The starting design is a 75-residue minibinder made of two helices joined by a glycine-rich loop, and it sits against a LEA-2 subgroup domain-containing protein from Tenacibaculum. The sequences are numbered from the first residue shown.

Target sequence: MNKIIKFGGLIAVSGLATYLYLRKKNIDRLTESLEISIIDVNKFKLNINRLKADLYFKIHNPTLESLNVAAGGIVIKTLRVYDKKSKKQLALTDLNITNFKLDAKGSFYLPAVQISIPLITGAMLVLTQLNDNKADFMDRLYFEIDISVMNISKTITI

Starting design: DDEEIRELERELRRAMKEFFRLMEEIQRVRRRGGGGSDVELIKLVLEAAAAYALILYLEIKIFIRMRRRRRRRRQ

Predicted complex (target, then binder):
Amino acid sequence: MNKIIKFGGLIAVSGLATYLYLRKKNIDRLTESLEISIIDVNKFKLNINRLKADLYFKIHNPTLESLNVAAGGIVIKTLRVYDKKSKKQLALTDLNITNFKLDAKGSFYLPAVQISIPLITGAMLVLTQLNDNKADFMDRLYFEIDISVMNISKTITI
Amino acid sequence: DDEEIRELERELRRAMKEFFRLMEEIQRVRRRGGGGSDVELIKLVLEAAAAYALILYLEIKIFIRMRRRRRRRRQ
């Protein structure tokens, strides 16, 4: 009598563990497939000692599988702005966006990301440029977005 | 679309011209070294930083507009 119940319980626990492992692997794969792109920039201004702009990003799921996670299961945490040459972080913005779905072939449009960079930080970029004669000083920035899916953190570089 | 990109490119050329003018002036002030030169140098570097930030902003905006134009032309 008790042997059947105990053996059935072991099978059920093993089945659940296998399901959760496969689910985690599938979420990891889908998350790594996500494509993030900048889709607009506007509102450039110089306030007292700060350089400001608004950035607009899109997250696209190019796969045929939906990333449909319950509320709080997907969090877009932060955006960071870097100088490619020095690798120095120029700005960090907390986003903490939750409660969105990303269907197969679907896209999610982030709200405007306000960046604010101290003007003295911009002065550092000028100083590094002084030693770079004819190097292309355009395309000097890259971005990182930190996300969490089911408590698994990923960083996507743009 | 083409007109917007051309206007942005004109703005970028103006910003680049201003940035290089400031860089030359920074070098002149550094060589002279006079009694008030530290304050003048700081002001010039900050102006150059603003010009450089504008260049990067326009670069990104032009990239985005050109990508939009390519997608529209494929349709």
């Amino acid at each position: 009598m008790n042997k059947i119940i105990k053996f059935g319980g072991l099978i059920a626990v093993s089945g659940l563990a296998t399901y959760l492992y496969l689910r985690k692997k599938n979420i990891d794969r889908l998350t790594e497939s996500l494509e993030i792109s900048i889709i607009d920039v506007n509102k450039f201004k110089l306030n007292i000692n700060r350089l400001k702009a608004d950035l607009y990003f899109k997250i696209h799921n190019p796969t045929l599988e939906s990333l449909n996670v319950a509320a709080g299961g997907i969090v877009i945490k932060t955006l960071r702005v870097y100088d490619k040459k020095s690798k120095k972080q120029l700005a960090l913005t907390d986003l903490n966006i939750t409660n969105f779905k990303l269907d197969a072939k679907g896209s999610f449009y982030l709200p405007a990301v306000q960046i604010s960079i101290p003007l003295i930080t911009g002065a550092m970029l000028v100083l590094t440029q002084l030693n770079d004669n004819k190097a292309d000083f355009m395309d000097r920035l890259y971005f990182e977005i930190d996300i969490s899916v089911m408590n698994i953190s990923k960083t996507i570089t743009i | 679309d083409d007109e917007e990109i051309r206007e942005l490119e004109r703005e970028l050329r103006r910003a680049m011209k201003e940035f290089f003018r400031l860089m030359e002036e920074i070098q002149r002030v550094r060589r002279r070294g006079g009694g008030g030169s530290d304050v003048e140098l700081i002001k010039l570097v900050l102006e150059a930083a603003a010009a450089y930030a504008l260049i990067l902003y326009l670069e990104i905006k032009i990239f985005i507009r050109m990508r939009r134009r390519r997608r529209r032309r494929r349709q």

Helix 2 of the binder supplies most of the interface. Its Leu46, Ala48 and Ala49 face the target helix around Leu119 to Val126, Tyr57 and Ile60 lie against the strand at Val41, and Ile64, Arg65 and Arg68 reach its neighbors Ile38 to Asp40. Helix 1 adds Met16, Phe19, Phe20 and Met23, which cover Phe137, Val126 and Leu130 of the target. All structures and effects described here are computed by a structure prediction model, not measured, so whether any design really binds is unknown. "The parent" means the best design so far, and each new design is compared with it.

Q: The first design carries M16Y, A48V and L54M. In the parent, Met16 on helix 1 touches target Phe137, while on helix 2 Ala48 touches Val126 and Leu54 touches Phe44. What do these mutations do to the interaction with the target?

A: They are predicted to loosen it greatly, so the parent stays. The model doesn't settle on a placement for this variant, which leaves no new contacts to read. Added bulk at 16 and 48 may crowd the interface, but the three mutations can't be told apart.

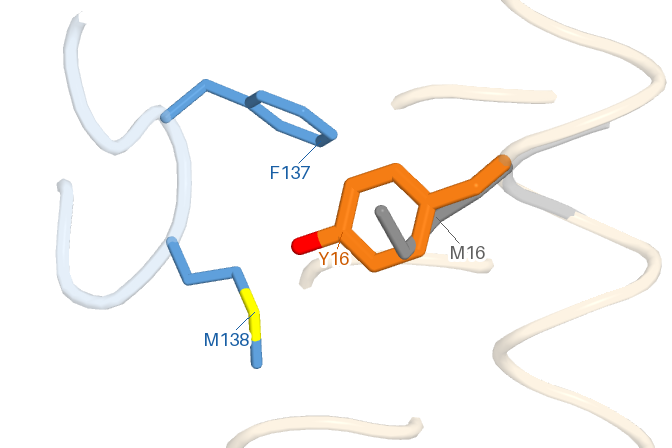
M16Y, with the old side chain in gray, the new one in orange and target Phe137 and Met138 in blue; the variant is laid onto the parent's pose. Only one of the repeated predictions is pictured each time, with dashes for its possible hydrogen bonds; a bond that most other predictions lack is treated as absent in the text.

Q: The next design carries L46F alone. Leu46, near the start of helix 2, rests on target Leu119. True or false: relative to the parent, L46F would favor binding to the target.

A: True, by a plain margin in the prediction, and this design becomes the parent. Phe46 still meets Leu119 and now also reaches Ile120 and Ala123. The larger aromatic side chain probably covers more of this greasy stretch of the target helix.

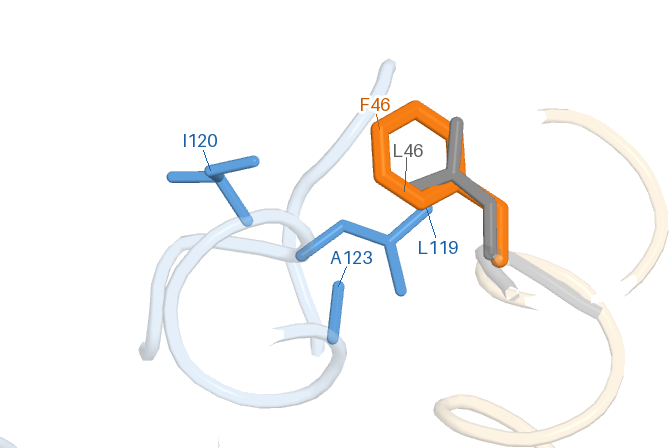
L46F beside target Leu119, Ile120 and Ala123.

Q: I55E is made in the middle of helix 2, where Ile55 lies against target Phe137. Evaluate I55E: better binder, worse binder, or equivalent?

A: Worse binder, plainly so in the prediction, and the parent is kept. Glu55 forms a salt bridge with target Arg140, and so does the binder's Glu59. However, Met16, Phe19 and Phe20 on helix 1 all lose their contact with Phe137. A likely reason is that a charged side chain suits the greasy surroundings of Phe137 poorly, and the new salt bridges don't make up for it.

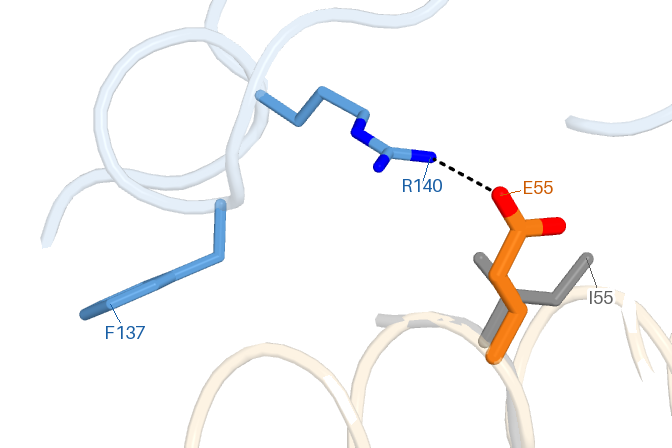
I55E beside target Phe137 and Arg140.

Q: This design combines I55L with I60N, both on helix 2. In the parent, Ile55 touches target Phe137 and Ile60 touches Val41. Should the pair be considered a gain-of-binding variant?

A: No, it is predicted to lose binding by a large margin, and the parent stands. No reliable pose emerges, so the new contacts are unknown. The I60N half is the easier one to suspect, since it puts a polar side chain against a greasy valine, but neither mutation is tested alone.

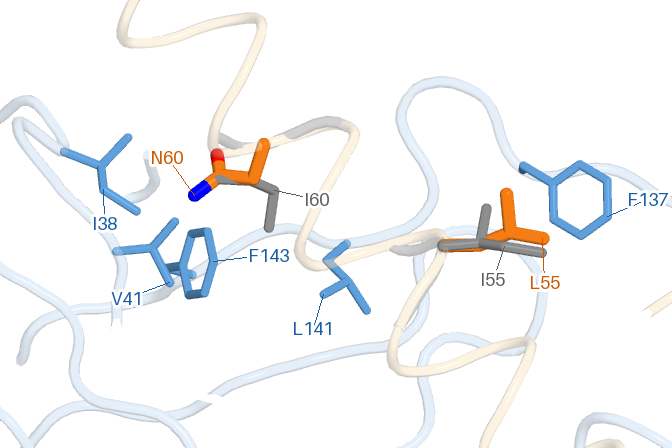
I55L and I60N laid onto the parent's pose, with target Ile38, Val41, Phe137, Leu141 and Phe143.

Q: Three mutations come together here: Q27S on helix 1, and I55W and L56F on helix 2. Gln27 touches target Leu130, Ile55 touches Phe137, and Leu56 touches Phe137, Arg140 and Leu141. What do they do to the interaction?

A: They loosen it greatly in the prediction, leaving the parent unchanged. Ser27 has no lasting contact with the target. Trp55 trades Phe137 for Met138, and Phe56 keeps Leu141 and gains Met138 but gives up Phe137 and Arg140. Nearby, Tyr52 swaps its hydrogen bond to Arg140 for one to the backbone of Phe137. Trp is much larger than Ile and may push the local packing out of place, though the trio can't be separated.

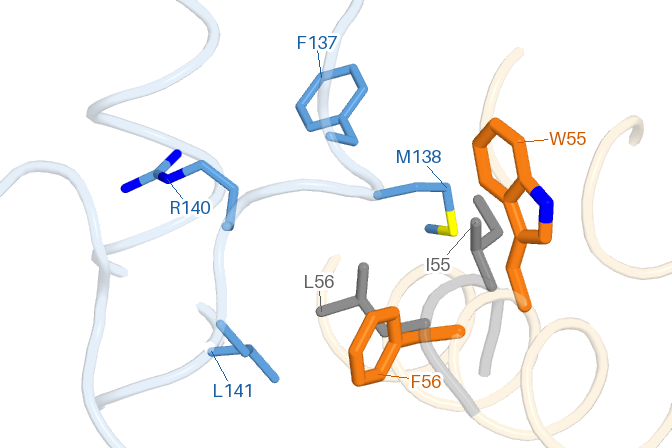
I55W and L56F beside target Phe137, Met138, Arg140 and Leu141.

Q: Y57L and E59L are both on helix 2. Tyr57 spreads over target Val41, Asn42, Phe44 and Ala53, while Glu59 lies against Phe137 and Met138. True or false: relative to the parent, this pair would favor binding.

A: False; it is predicted to disfavor binding strongly, and the parent remains. The complex isn't modelled with confidence, so no contacts can be given for the new side chains. Leu57 lacks the ring and hydroxyl of Tyr, so it may cover its patch less well, but E59L could share the blame.

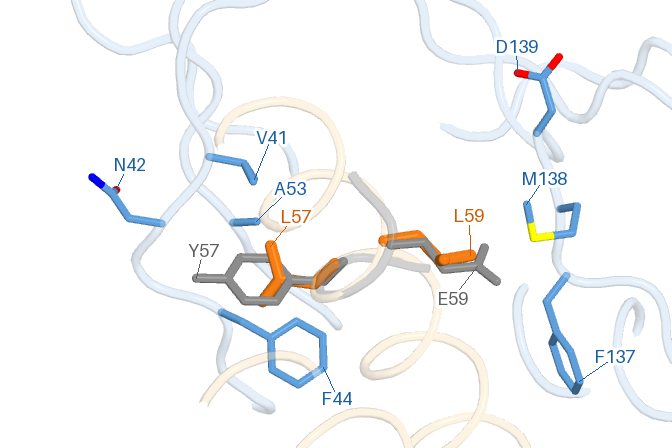
Y57L and E59L laid onto the parent's pose, with target Val41, Asn42, Phe44, Phe137 and Met138.

Q: V45L is a single mutation near the start of helix 2. Val45 touches target Ala123 and Leu127. Evaluate V45L: better binder, worse binder, or equivalent?

A: Equivalent, as far as the prediction can tell, so the parent is retained. Leu45 makes only light contact with Ala123, Val126 and Leu127. Both side chains are greasy and similar in size, which probably explains why the exchange matters so little.

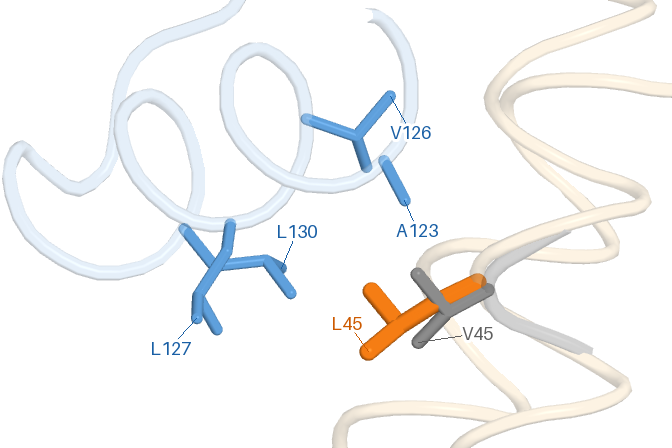
V45L beside target Ala123, Val126, Leu127 and Leu130.

Q: E59D and K61D sit two residues apart on helix 2. Glu59 touches target Phe137 and Met138. Lys61 touches Val41, hydrogen-bonds to its backbone, and forms a salt bridge with Asp40. Should this pair be considered a gain-of-binding variant?

A: No, a large loss of binding is predicted, and the parent carries on. The model is too unsure of the pose for contacts to be listed. K61D is a reasonable suspect, because it replaces a positive charge with a negative one near target Asp40. E59D, which only shortens the acid, isn't tested separately.

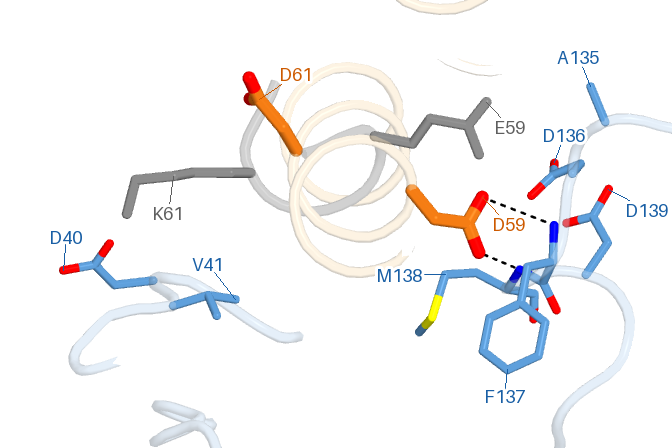
E59D and K61D beside target Asp40, Val41, Phe137 and Met138.

Q: F46L, A49V and Y52F are made together on helix 2. Phe46 covers target Leu119, Ile120 and Ala123, and Ala49 touches Gly122. Tyr52 touches Leu125 and Phe137 and hydrogen-bonds to Arg140 and the backbone of Asp136. What do the three do to the interaction?

A: They are predicted to loosen it greatly, and the parent holds its place. Leu46 keeps only Leu119. Val49 touches more residues than Ala did (Leu51, Gly122, Ala123 and Val126), and Phe52 touches Val126 and Gln129 as well as Leu125 and Phe137, without the hydrogen bonds. Meanwhile, Val45 and Ala48 lose their contacts. F46L undoes an earlier plain gain, but the drop here is larger than that, so something else in the trio probably hurts too.

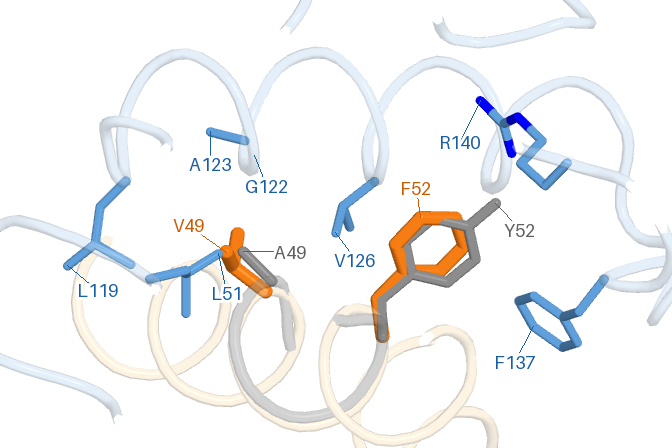
A49V and Y52F beside target Leu51, Gly122, Ala123, Val126, Phe137 and Arg140.

Q: Here E40D, F46L and Y57F are combined on helix 2. Glu40 has no steady contact with the target, Phe46 covers Leu119, Ile120 and Ala123, and Tyr57 covers Val41, Asn42, Phe44 and Ala53. True or false: relative to the parent, this trio would favor binding.

A: False; binding is predicted to suffer badly, and the parent is unchanged. The pose is too uncertain to show what the new residues touch. F46L again gives up a helpful aromatic ring, but that alone seems too small a loss. Removing the hydroxyl of Tyr57 may add to it, although the trio doesn't prove this.

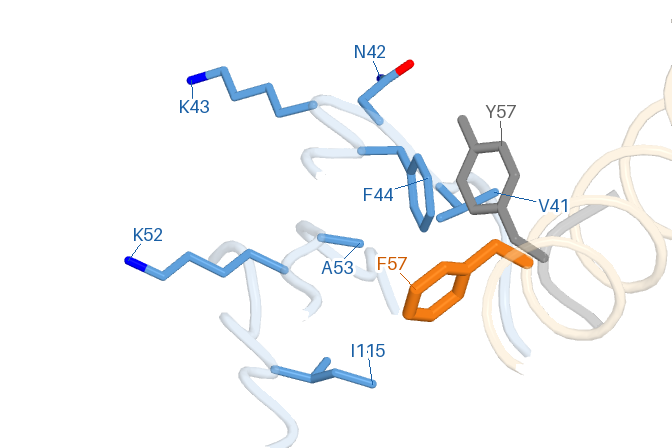
Y57F beside target Val41, Asn42, Phe44 and Ala53.

Q: A50G, L54F and R67E are spread along helix 2. Ala50 only grazes target Phe44, Leu46, Leu51 and Leu119, Leu54 rests on Phe44, and Arg67 hydrogen-bonds to the backbone of Ile38. Evaluate the trio: better binder, worse binder, or equivalent?

A: Equivalent in the prediction, so the parent stays put. Gly50 grazes the same residues, and Phe54 still rests on Phe44. Glu67 loses the hydrogen bond and finds no steady replacement, while Tyr52 picks up Gln129. The contact with Phe44 probably survives because Phe54 is still large and greasy, but small gains and losses could be canceling out.

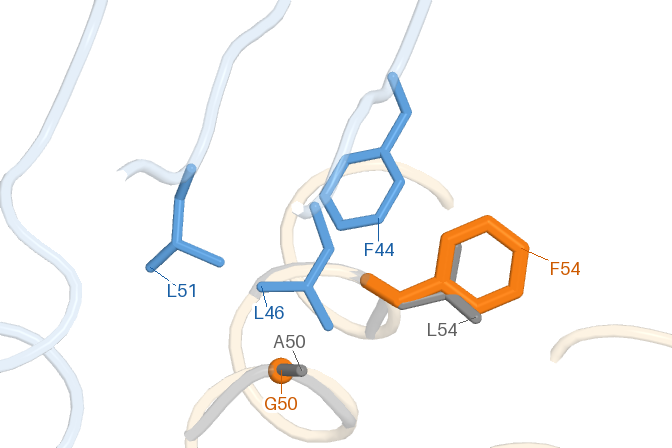
A50G and L54F beside target Phe44, Leu46 and Leu51.

Q: F20Y on helix 1 is paired with Y52F on helix 2. Phe20 touches target Ala135 and Phe137. Tyr52 touches Leu125 and Phe137 and hydrogen-bonds to Arg140 and the backbone of Asp136. Should the pair be considered a gain-of-binding variant?

A: Yes, a plain gain in binding is predicted, and this design becomes the parent. Tyr20 keeps Phe137 but not Ala135, and Phe52 keeps Leu125 and Phe137 but loses both hydrogen bonds. The contacts therefore don't explain the gain, and the pair can't show which mutation brings it.

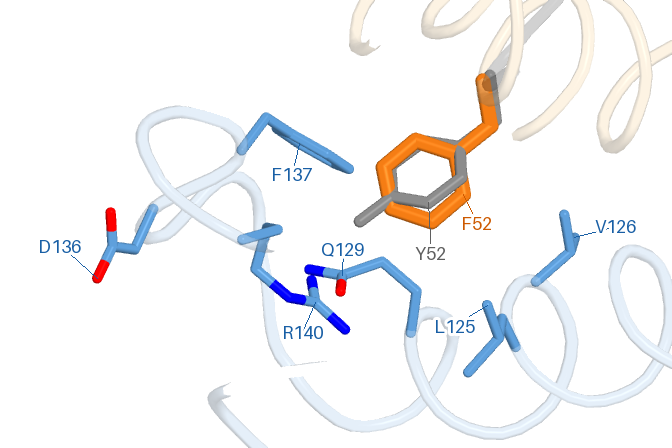
Y52F beside target Leu125, Val126, Gln129, Asp136, Phe137 and Arg140.

Q: L54A and R67M are both on helix 2. Leu54 rests on target Phe44, and Arg67 hydrogen-bonds to the backbone of Ile38. What do they do to the interaction?

A: They loosen it greatly, according to the prediction, and the parent is kept. No trustworthy pose is available to show the new contacts. Ala54 is much smaller than Leu and probably leaves Phe44 poorly covered, though R67M may contribute.

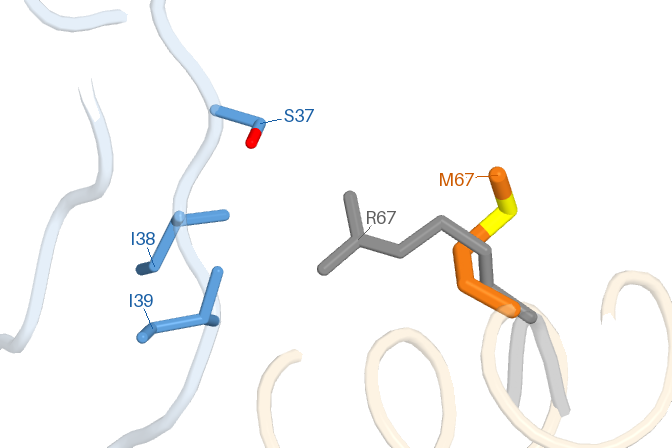
R67M laid onto the parent's pose, with target Ser37, Ile38 and Ile39.

Q: F19N is a single mutation on helix 1, where Phe19 lies against target Phe137. True or false: relative to the parent, F19N would favor binding.

A: False; it is predicted to disfavor binding plainly, so the parent stays. Asn19 still touches Phe137, but the neighboring Tyr20 loses its own contact there. A small polar side chain is probably a weaker partner for an aromatic ring than Phe is.

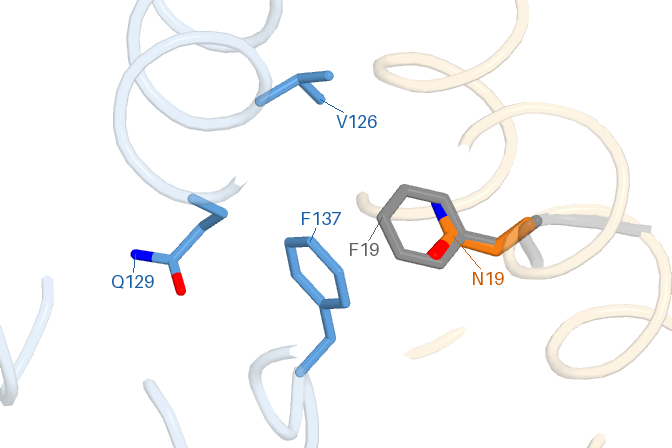
F19N beside target Val126, Gln129 and Phe137.

Q: F19M and Q27R on helix 1 are joined by A50V on helix 2. Phe19 lies against target Phe137, Gln27 brushes Leu130, and Ala50 brushes Phe44, Leu46 and Leu51. Evaluate the trio: better binder, worse binder, or equivalent?

A: Better binder, by a plain predicted margin, and it becomes the parent. Met19 keeps Phe137, Arg27 brushes Gln129 as well as Leu130, and Val50 adds a light touch on Leu119. Elsewhere, Leu12 and Leu56 reach Met138, and Met23 trades Val126 for Phe137. The added greasy contacts may account for the gain, but no single mutation can claim it.

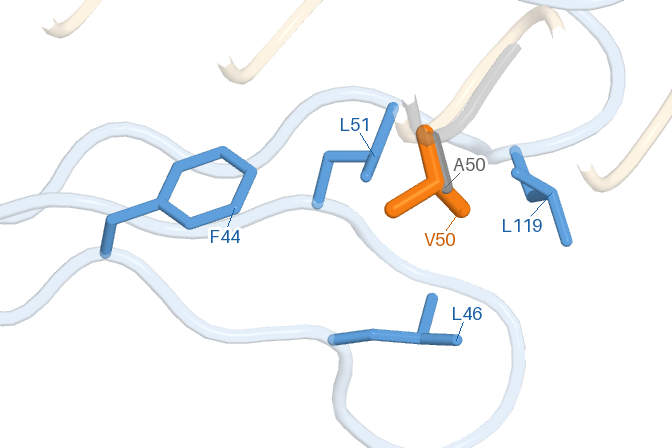
A50V beside target Phe44, Leu46, Leu51 and Leu119.

Q: R30N, at the end of helix 1, is combined with I64M on helix 2. Arg30 lies against target Leu130, and Ile64 covers Ile38, Ile39 and Asp40. Should the pair be considered a gain-of-binding variant?

A: No, a large loss of binding is predicted, and the parent remains. The model gives no dependable pose, so the new contacts stay unknown. Asn30 is shorter than Arg and may not cover Leu130, but I64M could matter as much or more.

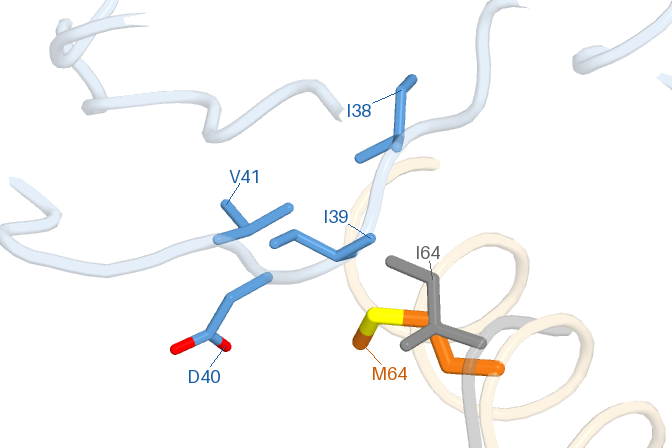
I64M beside target Ile38, Ile39, Asp40 and Val41.

Q: I26L on helix 1 comes with I64F and R67Y on helix 2. Ile26 touches target Leu130, Ile64 covers Ile38, Ile39 and Asp40, and Arg67 hydrogen-bonds to the backbone of Ile38. What do the three do to the interaction?

A: They are predicted to loosen it greatly, so the parent is untouched. Again the placement is too uncertain for contacts to be read. Phe64 is bulkier than Ile and may not fit against the strand, but the other two mutations can't be excluded.

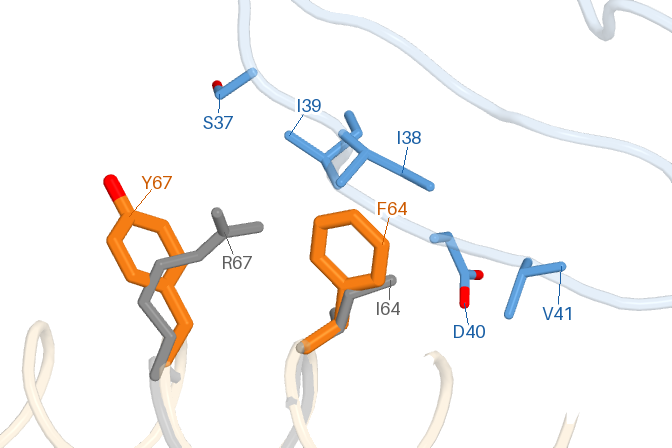
I64F and R67Y laid onto the parent's pose, with target Ile38, Ile39, Asp40 and Val41.

Q: R30M is a single mutation at the end of helix 1, where Arg30 lies against target Leu130. True or false: relative to the parent, R30M would favor binding.

A: False; binding is predicted to be unaffected, and the parent is kept. Met30 still touches Leu130, while Leu56 loses Met138. The contact with Leu130 probably depends more on a long side chain than on its charge.

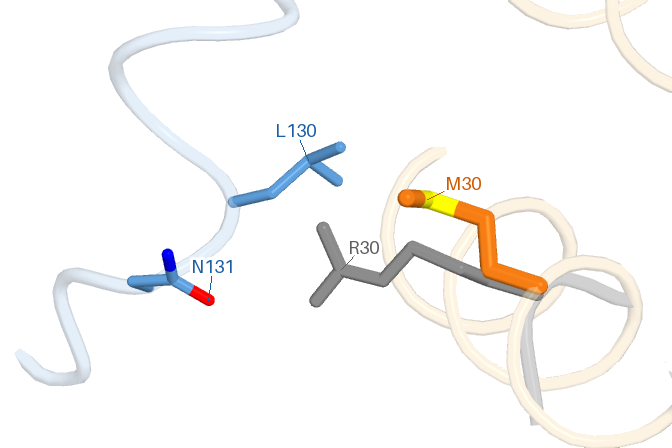
R30M beside target Leu130 and Asn131.

Q: Which design is the overall best, and how does it differ from the start?

A: It is the design that gained F19M, Q27R and A50V, on top of L46F, F20Y and Y52F. It is predicted to be far better than the start, with a confidently modelled interface.

Final design: DDEEIRELERELRRAMKEMYRLMEEIRRVRRRGGGGSDVELIKLVFEAAVAFALILYLEIKIFIRMRRRRRRRRQ

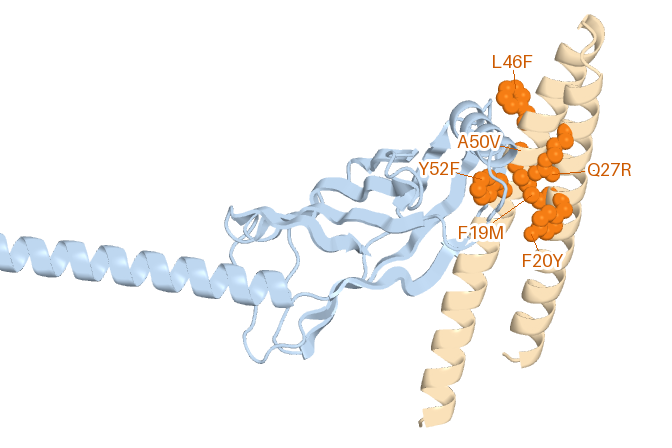
The whole final complex, with the target in pale blue, the binder in pale orange and the side chains that differ from the start as orange spheres.

Q: What does this target want from a binder?

A: The predictions favor a mostly greasy helix 2 with a few well-placed polar and charged residues. Position 46 wants a large aromatic side chain over Leu119, Ile120 and Ala123, and position 45 accepts either Val or Leu. Position 55 wants a greasy residue against Phe137. Glu is worse there on its own, and Leu and Trp appear only in combinations that fail. Position 54 seems to need bulk over Phe44: Phe is tolerated in a neutral trio, while Ala and Met occur in losing sets.

Tyr57, Glu59, Ile60, Lys61 and Ile64 are best left alone, since every design that changes one of them is predicted to be far worse, though always alongside other mutations. Near Asp40, positive charge is the sensible choice. Position 67 is less clear, because Glu sits in a neutral trio while Met and Tyr sit in losing sets.

On helix 1, position 19 should stay greasy against Phe137, as Asn is worse alone and Met belongs to a winning trio. Position 30 accepts Arg or Met over Leu130. Tyr20 and Phe52 improve the design as a pair, so their separate value remains open.